The starting design was a nanobody that sat against a largely helical face of its target, an AraC-type DNA-binding protein from Belliella.

Target sequence: MLEENSNYKNFDLNLYTFAKMLGLSPRALSKIIHDSVKIGFRQFLNQFRIKKAIEFIQRHKDVYRVQKYAALVGYSSRVAFLNDFKNHLGQSPEIYLKLLSNIK

Starting nanobody: QVQLVESGGGLVQPGGSLRLSCAASGSTSNILLMGWYRQAPGEQRESVASMLEVGVAIYADSVKGRFTISRDNAKNTVALQMNSLKPEDTAVYYCHAVSAVGYSLTQYWGQGTQVTVSS

A model of the two together, with the target as the first chain:
Amino acid sequence: MLEENSNYKNFDLNLYTFAKMLGLSPRALSKIIHDSVKIGFRQFLNQFRIKKAIEFIQRHKDVYRVQKYAALVGYSSRVAFLNDFKNHLGQSPEIYLKLLSNIK
Amino acid sequence: QVQLVESGGGLVQPGGSLRLSCAASGSTSNILLMGWYRQAPGEQRESVASMLEVGVAIYADSVKGRFTISRDNAKNTVALQMNSLKPEDTAVYYCHAVSAVGYSLTQYWGQGTQVTVSS
């Protein structure tokens, strides 16, 4: 049955699949990323996704609600998105949207 | 959907140089990595050089010091400067991109460009 495999795929697939795509072991890829950007692979990938969410928000401003921006970059958990966004930008996505709307 | 178009292949003598170029089009906003693979006849396709969106380059040991990858994120292009070419570098070179959305990584491939190094 694939249910247990799907759970492990969700948690570990991005590192293992990405390493395979690069012809590296997962350990080697993790080390390259950590040595270069000083964070782990999961946090690196999440920061990439938050950076893309910020770009979508800047382009579309208040056209979408926060939950839509989260989904556009692949977050299924609103809590995870809010935490990662706040950790990256220092403020919640709701406040950030307000700031963009008021500046104009 | 990402489309990759390569250019710059050709015939060159040993010790010579070539520059490969690749442009990505389509849904390019989530491209985490761009790079190059190669495949010689009868061989498995192998990674040559890759560059993460943040500018980190990863090279195969066989090309370190001879090949240089560069990436222009604004133009969605990647280039491979190949110097000191050897007959062993003869292969079809494929542009490669990986997009990241959620917990999914998706690979995209170009059609390939032939590089031939022979005297």
């Amino acid at each position: 049955m694939l249910e247990e495999n799907s759970n492990y795929k969700n948690f570990d697939l991005n590192l293992y699949t990405f390493a395979k795509m690069l012809g590296l072991s997962p350990r080697a890829l993790s080390k390259i990323i950590h040595d270069s950007v000083k964070i782990g692979f999961r946090q690196f990938l999440n920061q990439f996704r938050i950076k893309k969410a910020i770009e979508f928000i800047q382009r579309h401003k208040d056209v979408y609600r926060v939950q839509k921006y989260a989904a556009l970059v692949g977050y299924s958990s609103r809590v995870a998105f809010l935490n990662d966004f706040k950790n990256h930008l220092g403020q919640s996505p709701e406040i950030y949207l307000k700031l963009l709307s008021n500046i104009k | 959907q990402v489309q990759l178009v390569e250019s710059g292949g050709g015939l060159v003598q040993p010790g010579g140089s070539l520059r490969l170029s690749c442009a990505a089009s389509g849904s390019t906003s989530n491209i985490l990595l761009m790079g190059w693979y190669r495949q010689a006849p009868g061989e498995q396709r192998e990674s040559v050089a890759s560059m993460l969106e943040v500018g980190v380059a990863i090279y195969a040991d066989s090309v370190k010091g001879r090949f240089t990858i560069s990436r222009d994120n604004a133009k969605n292009t990647v280039a491979l400067q190949m110097n000191s070419l050897k007959p062993e570098d003869t292969a079809v070179y494929y542009c490669h991109a990986v997009s990241a959305v959620g917990y999914s990584l998706t690979q995209y491939w170009g059609q390939g460009t032939q590089v031939t190094v022979s005297s």

All structures and binding changes described here were predicted by computation, not observed in experiments. Numbering is sequential along each chain rather than by an antibody scheme.

At the centre, binder residues Leu32, Leu33, Leu52 and Val98 covered a hydrophobic patch formed by the target's Phe18, Met21, Leu22, Phe44 and Phe48. Around it, the binder made polar contacts with the target's Arg49, Lys51 and Lys52. Each variant was built on, and compared with, the best design so far, called the baseline.

## Ser50 to Leu

The binder's Ser50, in CDR2, only grazed the target's Leu22. When it came to placing Leu here, predicted binding got worse. The variant could not be placed reliably on the target, so its contacts were unknown, but there may have been too little room for a larger side chain.

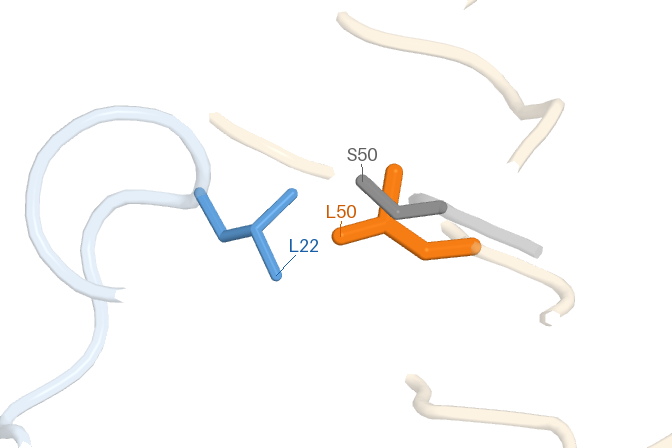
Ser50 to Leu beside target Leu22, with the old side chain in gray, the new one in orange and target residues in blue. Each close-up shows one of several predicted models, with close polar atoms joined by dashes; the description keeps to bonds found in a majority of the models.

## Ile58 to Val and Gly102 to Arg

In CDR2, Ile58 rested on the target's Leu24 and Ile32, while Gly102 in CDR3 made a backbone hydrogen bond to target Arg49. The predicted consequence of the pair was greatly weakened binding. No dependable pose emerged. Val may have thinned the packing, or Arg may have been repelled by target Arg49.

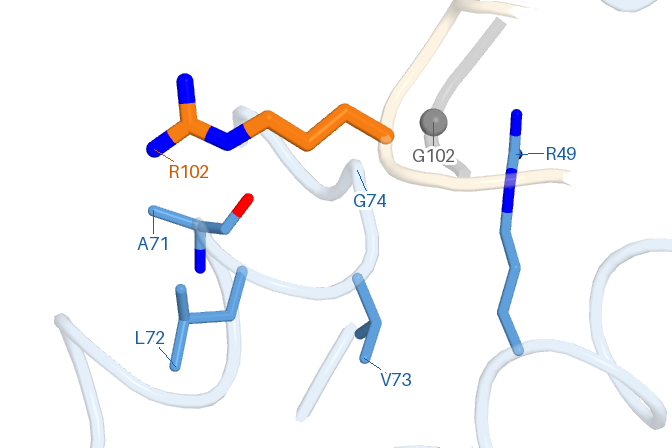
Gly102 to Arg, with target Arg49, Leu72, Val73 and Gly74.

## Glu53 to Lys

Here a charge reversal was examined at CDR2's Glu53, which lay against target Phe48 and formed a salt bridge with target Lys51. Modelled binding was sharply diminished by it. The new contacts were uncertain, but a positive side chain probably suited the neighbouring target lysines poorly.

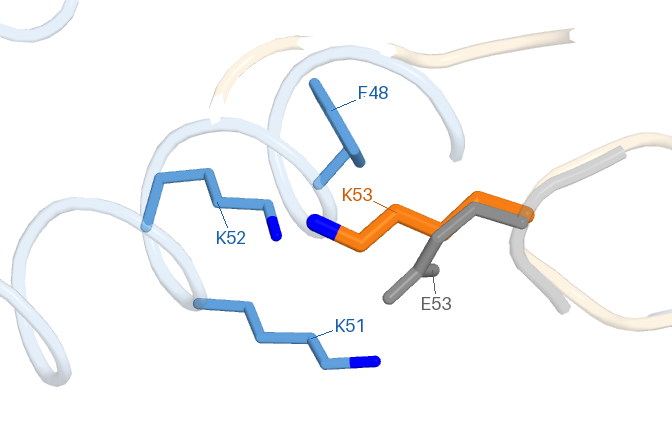
Glu53 to Lys, overlaid on the baseline pose, with target Phe48, Lys51 and Lys52.

## Leu32 to Phe and Leu52 to Val

Leu32 in CDR1 nestled among the target's Phe18, Phe44 and Phe48, and Leu52 in CDR2 shared target Phe18 and Phe44. After both mutations, computed binding deteriorated severely, leaving no trustworthy pose. Crowding at position 32, a cavity at position 52, or both could have been responsible.

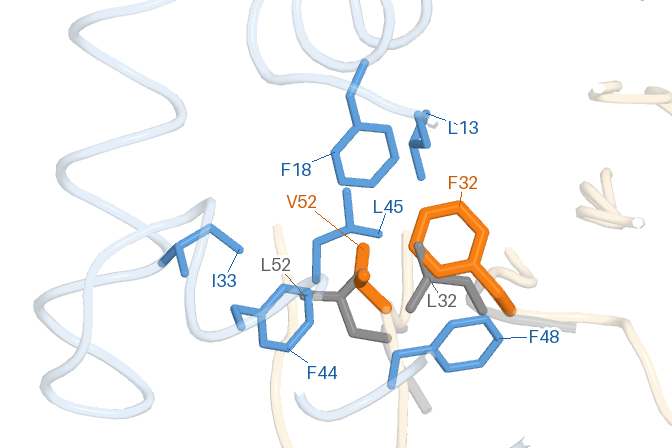
Leu32 to Phe and Leu52 to Val among target Phe18, Ile33, Phe44 and Phe48.

## Ser50 to Phe and Val56 to Ala

Within CDR2, Ser50 brushed target Leu22 and Val56 leaned on target Ser36. With these two mutations, predicted binding got worse. The pose was unresolved. The result fitted the idea of limited space at position 50, although trimming Val56 could also have contributed.

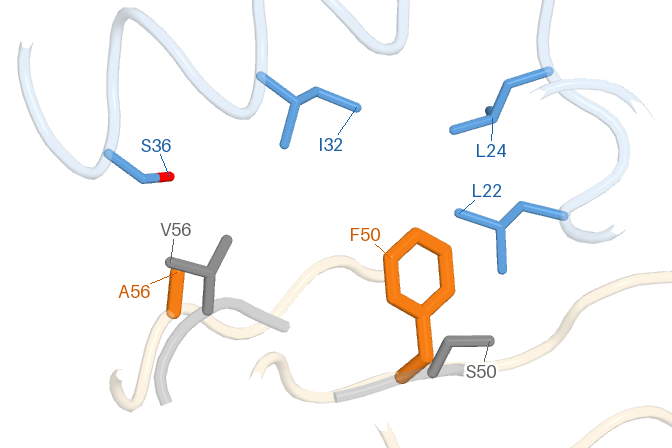
Ser50 to Phe and Val56 to Ala, with target Leu22, Leu24, Ile32 and Ser36.

## Glu53 to Pro and Leu105 to Asp

The binder's Glu53 paired with target Lys51, and Leu105 in CDR3 covered target Phe18 and Met21. The expected consequence of replacing both was far weaker binding. No reliable contacts could be read. Pro cannot form a salt bridge, and burying Asp against hydrophobic residues is costly, so either was a plausible cause.

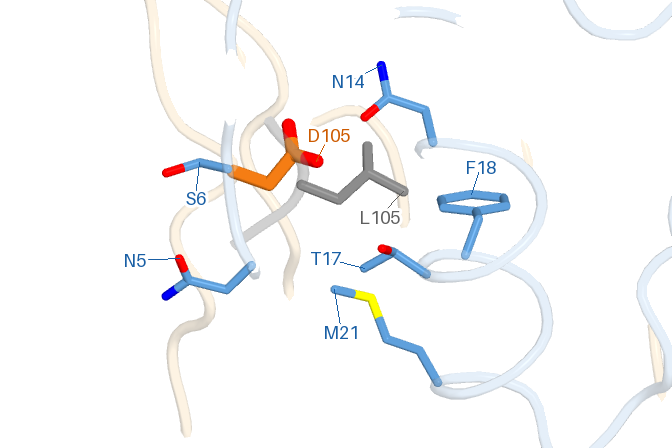
Leu105 to Asp near target Asn14, Thr17, Phe18 and Met21.

## Asn30 to Pro and Glu53 to Gln

This variant changed CDR1's Asn30, which skimmed target Phe48, Lys52 and Phe56, along with Glu53, the partner of target Lys51. Predicted binding was greatly diminished, and the placement became uncertain. Gln keeps roughly the shape of Glu without its charge, which again suggested that the charge mattered, though Pro might also have distorted CDR1.

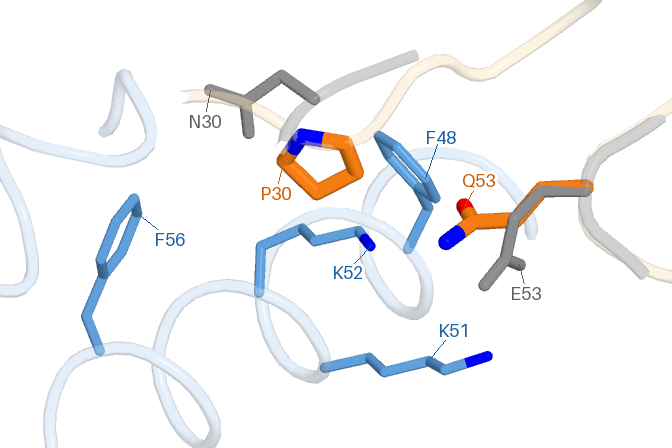
Asn30 to Pro and Glu53 to Gln, overlaid on the baseline pose, with target Phe48, Lys51, Lys52 and Phe56.

## Ser29 to Thr and Ile58 to Phe

Ser29 in CDR1 made a backbone hydrogen bond to target Lys52, and the binder's Ile58 lay on target Leu24 and Ile32. Modelled binding after these mutations deteriorated. Without a credible pose the cause stayed open, though either Thr's added methyl or Phe's broad ring may have fitted poorly.

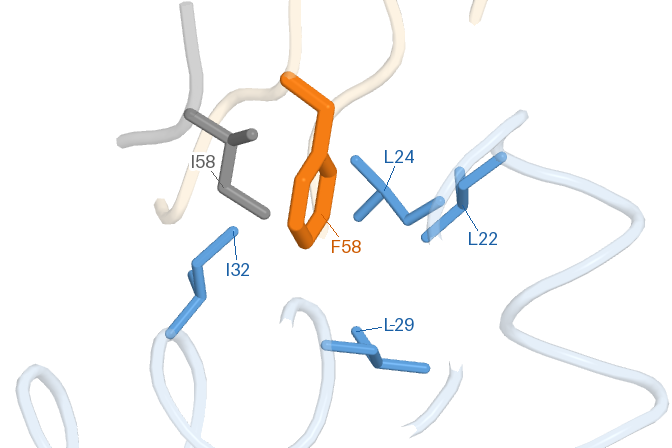
Ile58 to Phe, with target Leu22, Leu24, Leu29 and Ile32.

## Leu52 to Ser and Tyr103 to Lys

The binder's Leu52 pressed on target Phe18 and Phe44, while Tyr103 in CDR3 lightly met target Asn10, Asn14, Arg42 and Arg49. As for this pair, predicted binding got much worse, with no settled pose. Ser probably gave up hydrophobic packing, and Lys may have been unwelcome near the target's arginines.

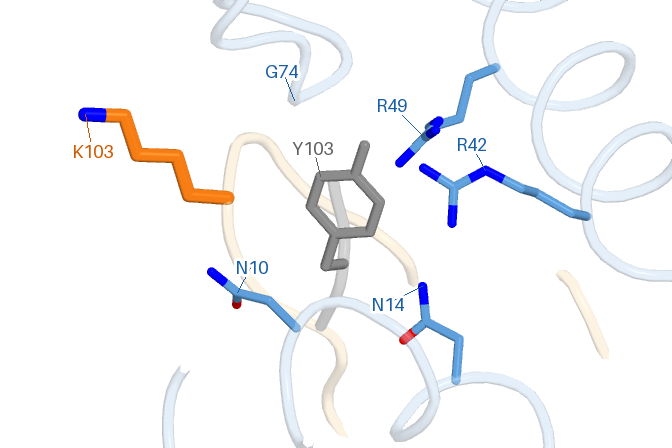
Tyr103 to Lys, overlaid on the baseline pose, with target Asn10, Asn14, Arg42 and Arg49.

## Leu52 to Phe

The baseline was still the starting design, with Leu52 against target Phe18 and Phe44. The predicted consequence of Phe at this position was greatly strengthened binding.

The ring kept those partners and also reached the target's Leu22 and Ile33. The pose shifted: binder Glu53 gained a salt bridge to target Lys52, binder Asn30 settled against that same lysine, and binder Ile58 met target Leu22. In exchange, binder Leu33 and Leu105 drew away from target Leu22 and Met21, respectively. The larger aromatic side chain probably filled a hydrophobic hollow that Leu had only partly occupied, consistent with the losses in variants carrying Val or Ser there. This became the baseline.

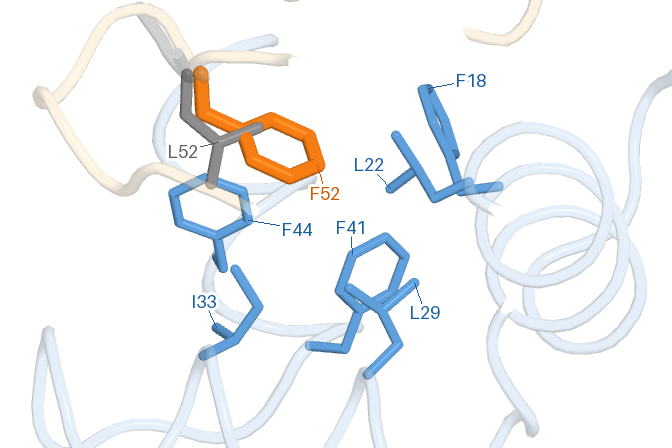
Leu52 to Phe among target Phe18, Leu22, Leu29, Ile33, Phe41 and Phe44.

## Ile31 to Val and Ser50 to Asp

Here two lightly engaged binder residues were examined, Ile31 in CDR1 beside target Phe48 and Ser50 beside target Leu22. Computed binding was severely diminished by the mutations, and no convincing pose remained. A charge next to hydrophobic Leu22 seemed the likelier problem, but Asp was not tested alone.

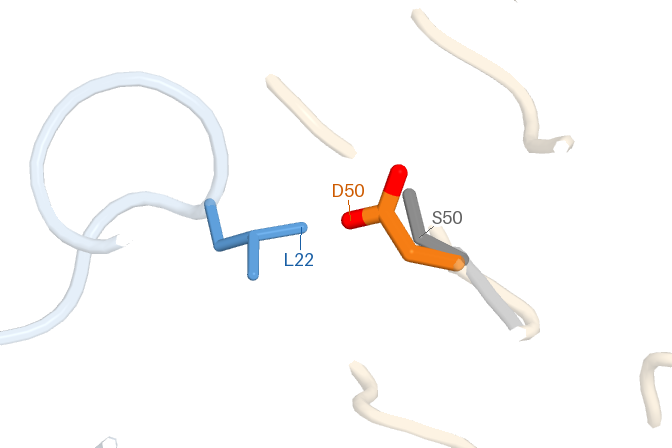
Ser50 to Asp, overlaid on the baseline pose, beside target Leu22.

## Ile31 to Trp

The binder's Ile31 had only glancing contact with target Phe48. After mutation to Trp, predicted binding remained comparable. Trp likewise just grazed that residue, suggesting that its extra bulk lay mostly outside the interface. It was not kept.

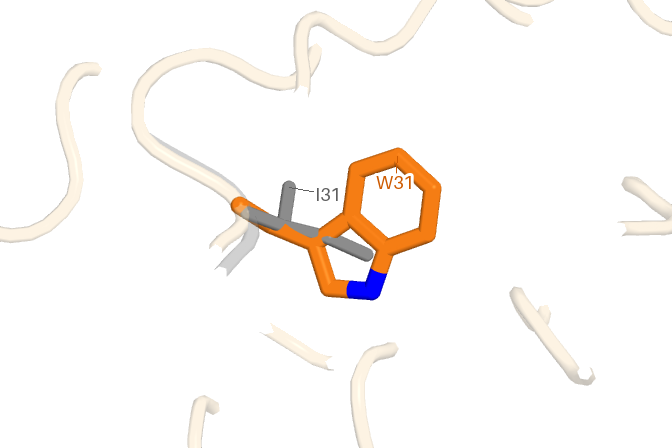
Ile31 to Trp, with no target residue near enough to be drawn.

## Leu33 to His

Leu33 in CDR1 rested on target Phe18. Now, when it came to His, modelled binding got worse.

His still met target Phe18. Binder Ser29 gained packing against target Phe56, and binder Tyr103 a backbone hydrogen bond to target Asn14. However, the binder's Phe52 and Ile58 both lost their packing with target Leu22, as did its Asn30 with target Lys52. A more polar ring may have unsettled the hydrophobic centre.

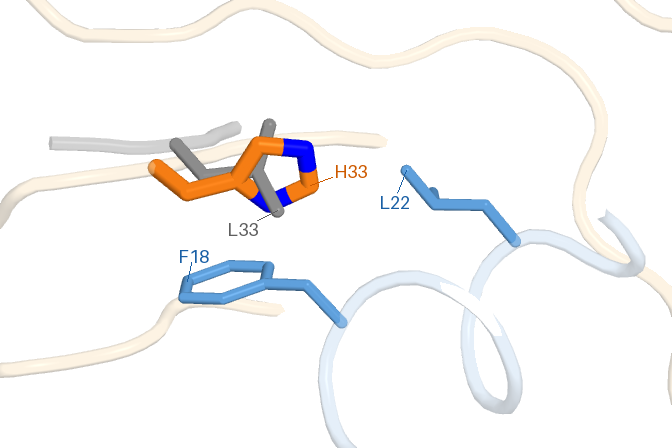
Leu33 to His, with target Phe18 and Leu22.

## Leu33 to Ala and Gly102 to Ala

In the baseline, Leu33 touched target Phe18, and the backbone of Gly102 hydrogen-bonded to target Arg49 and to the backbone of target Val73. The computed consequence of making both Ala was much weaker binding.

Ala33 still reached target Phe18, but Ala102 lost those hydrogen bonds and merely brushed the surface. Binder Ser47 and Tyr103 also slipped off target Leu22 and Tyr75, respectively. New packing by binder Phe52 on target Leu29, and by binder Leu105 on target Thr17 and Met21, did not compensate. Gly may have allowed a close backbone approach that Ala and Arg hindered, though neither was tried alone.

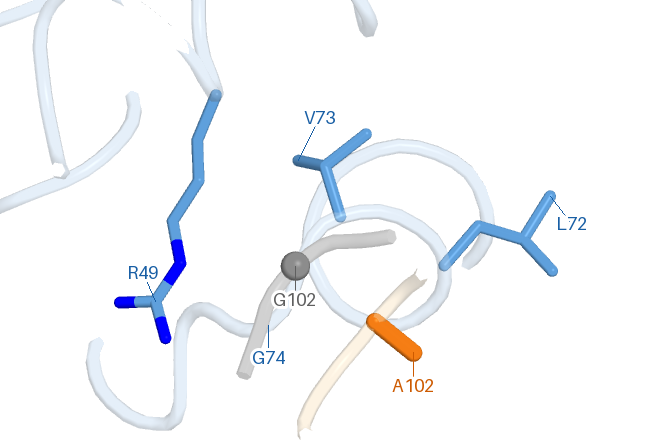
Gly102 to Ala, with target Arg49, Leu72, Val73 and Gly74.

## Ser104 to His

This mutation concerned CDR3's Ser104, which scarcely reached target Asn7. Predicted binding was essentially unaffected by it. His skimmed target Gly74 instead, and binder Tyr103 gained a hydrogen bond to target Arg49 without evident benefit. The position seemed peripheral, and the baseline stayed as it was.

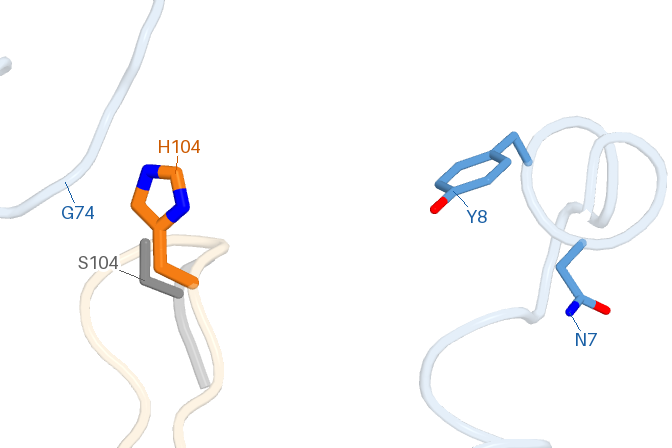
Ser104 to His near target Asn7, Tyr8 and Gly74.

## Asn30 to Ser and Ile31 to Phe

In CDR1, Asn30 lay against target Lys52, and Ile31 grazed target Phe48. After these mutations, predicted binding improved.

Ser30 hydrogen-bonded to target Lys52, while Phe31 remained only lightly engaged. Nearby, binder Thr28 gained a hydrogen bond to target Arg59, and binder Ser29 traded its backbone bond to target Lys52 for side-chain bonds to that lysine and target Glu55. Binder Val56 lost its packing on target Ser36, and binder Gly102 its bond to target Val73. The pair probably let CDR1 align its hydroxyl groups with this charged helix, although neither mutation could be credited separately. Both were carried into the new baseline.

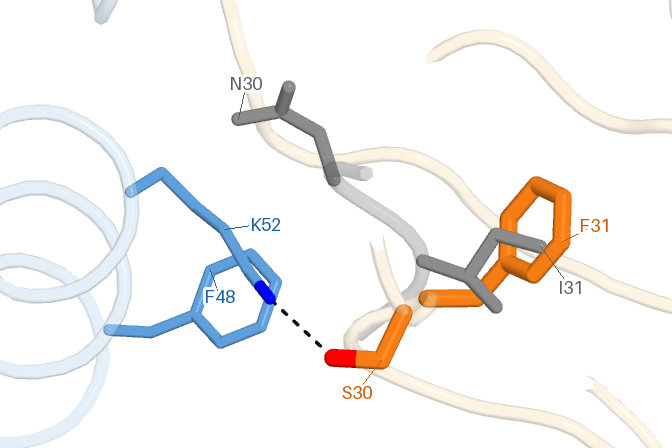
Asn30 to Ser and Ile31 to Phe, with the earlier binder overlaid on the new pose, beside target Phe48 and Lys52.

## Val101 to Pro

Val101 in CDR3 was tucked against the target's Lys52, Phe56 and Val73. With Pro there, modelled binding got worse.

Pro lay instead on target Leu45, Phe48 and Arg49. The neighbouring binder Ala100 lost its backbone hydrogen bond to target Arg49, and binder Phe52 lost its packing on target Phe41. Proline's restricted backbone probably reshaped the loop, and the mutation was not kept.

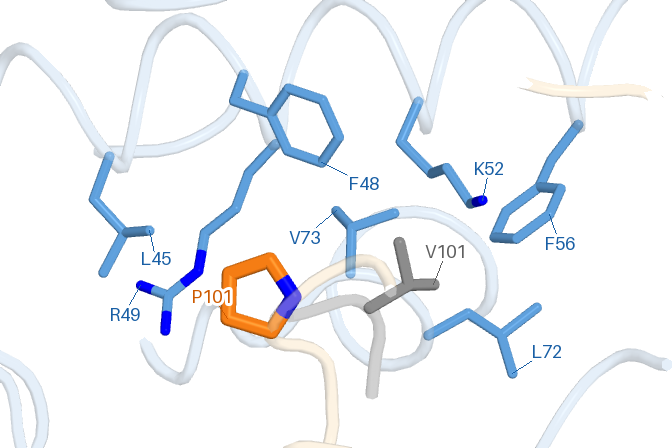
Val101 to Pro among target Leu45, Phe48, Arg49, Lys52, Phe56 and Val73.

## The design and its target

The best design overall carried Asn30 to Ser, Ile31 to Phe and Leu52 to Phe. It was predicted to bind far better than the start, with a confidently modelled interface.

Final nanobody: QVQLVESGGGLVQPGGSLRLSCAASGSTSSFLLMGWYRQAPGEQRESVASMFEVGVAIYADSVKGRFTISRDNAKNTVALQMNSLKPEDTAVYYCHAVSAVGYSLTQYWGQGTQVTVSS

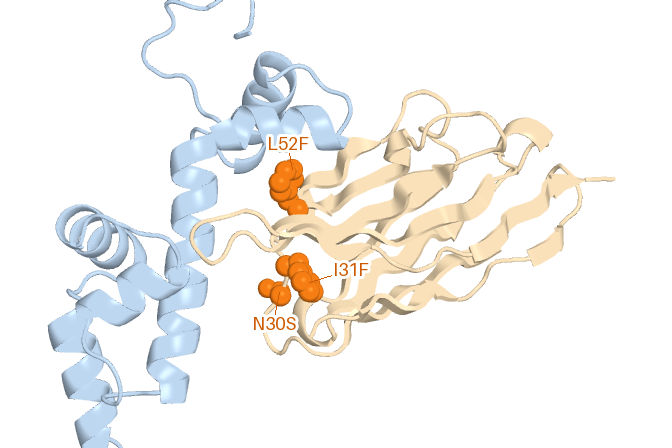
The whole final complex, with the target in pale blue, the binder in pale orange and side chains that differ from the start as orange spheres.

Above all, the predictions favored a well-filled hydrophobic centre. The clearest preference was for Phe at binder position 52, which in the final design reached target Phe18, Leu22, Leu29, Ile33, Phe41 and Phe44. The binder's aliphatic Leu32, Leu33, Val54, Ile58, Val98 and Leu105 completed the cover, while its framework Tyr37 hydrogen-bonded to the backbone of target Met21.

At the rim, they favored a negative charge at binder position 53, facing target Lys51 and Lys52, and small hydroxyl side chains at binder positions 28 to 30, facing target Lys52, Glu55 and Arg59. In CDR3, they favored keeping Ala100, Val101 and Gly102, with Val supplying packing and the backbone on either side bonding to target Arg49. Binder positions 31 and 104 tolerated larger residues, with no gain from bulk alone.

The predictions argued against enlarging the binder's Ser50, replacing its Glu53, or putting His at 33 or Pro at 101. On the less direct evidence of paired mutations, they also disfavored shrinking binder position 52, placing a charge at 105 and adding a side chain at 102.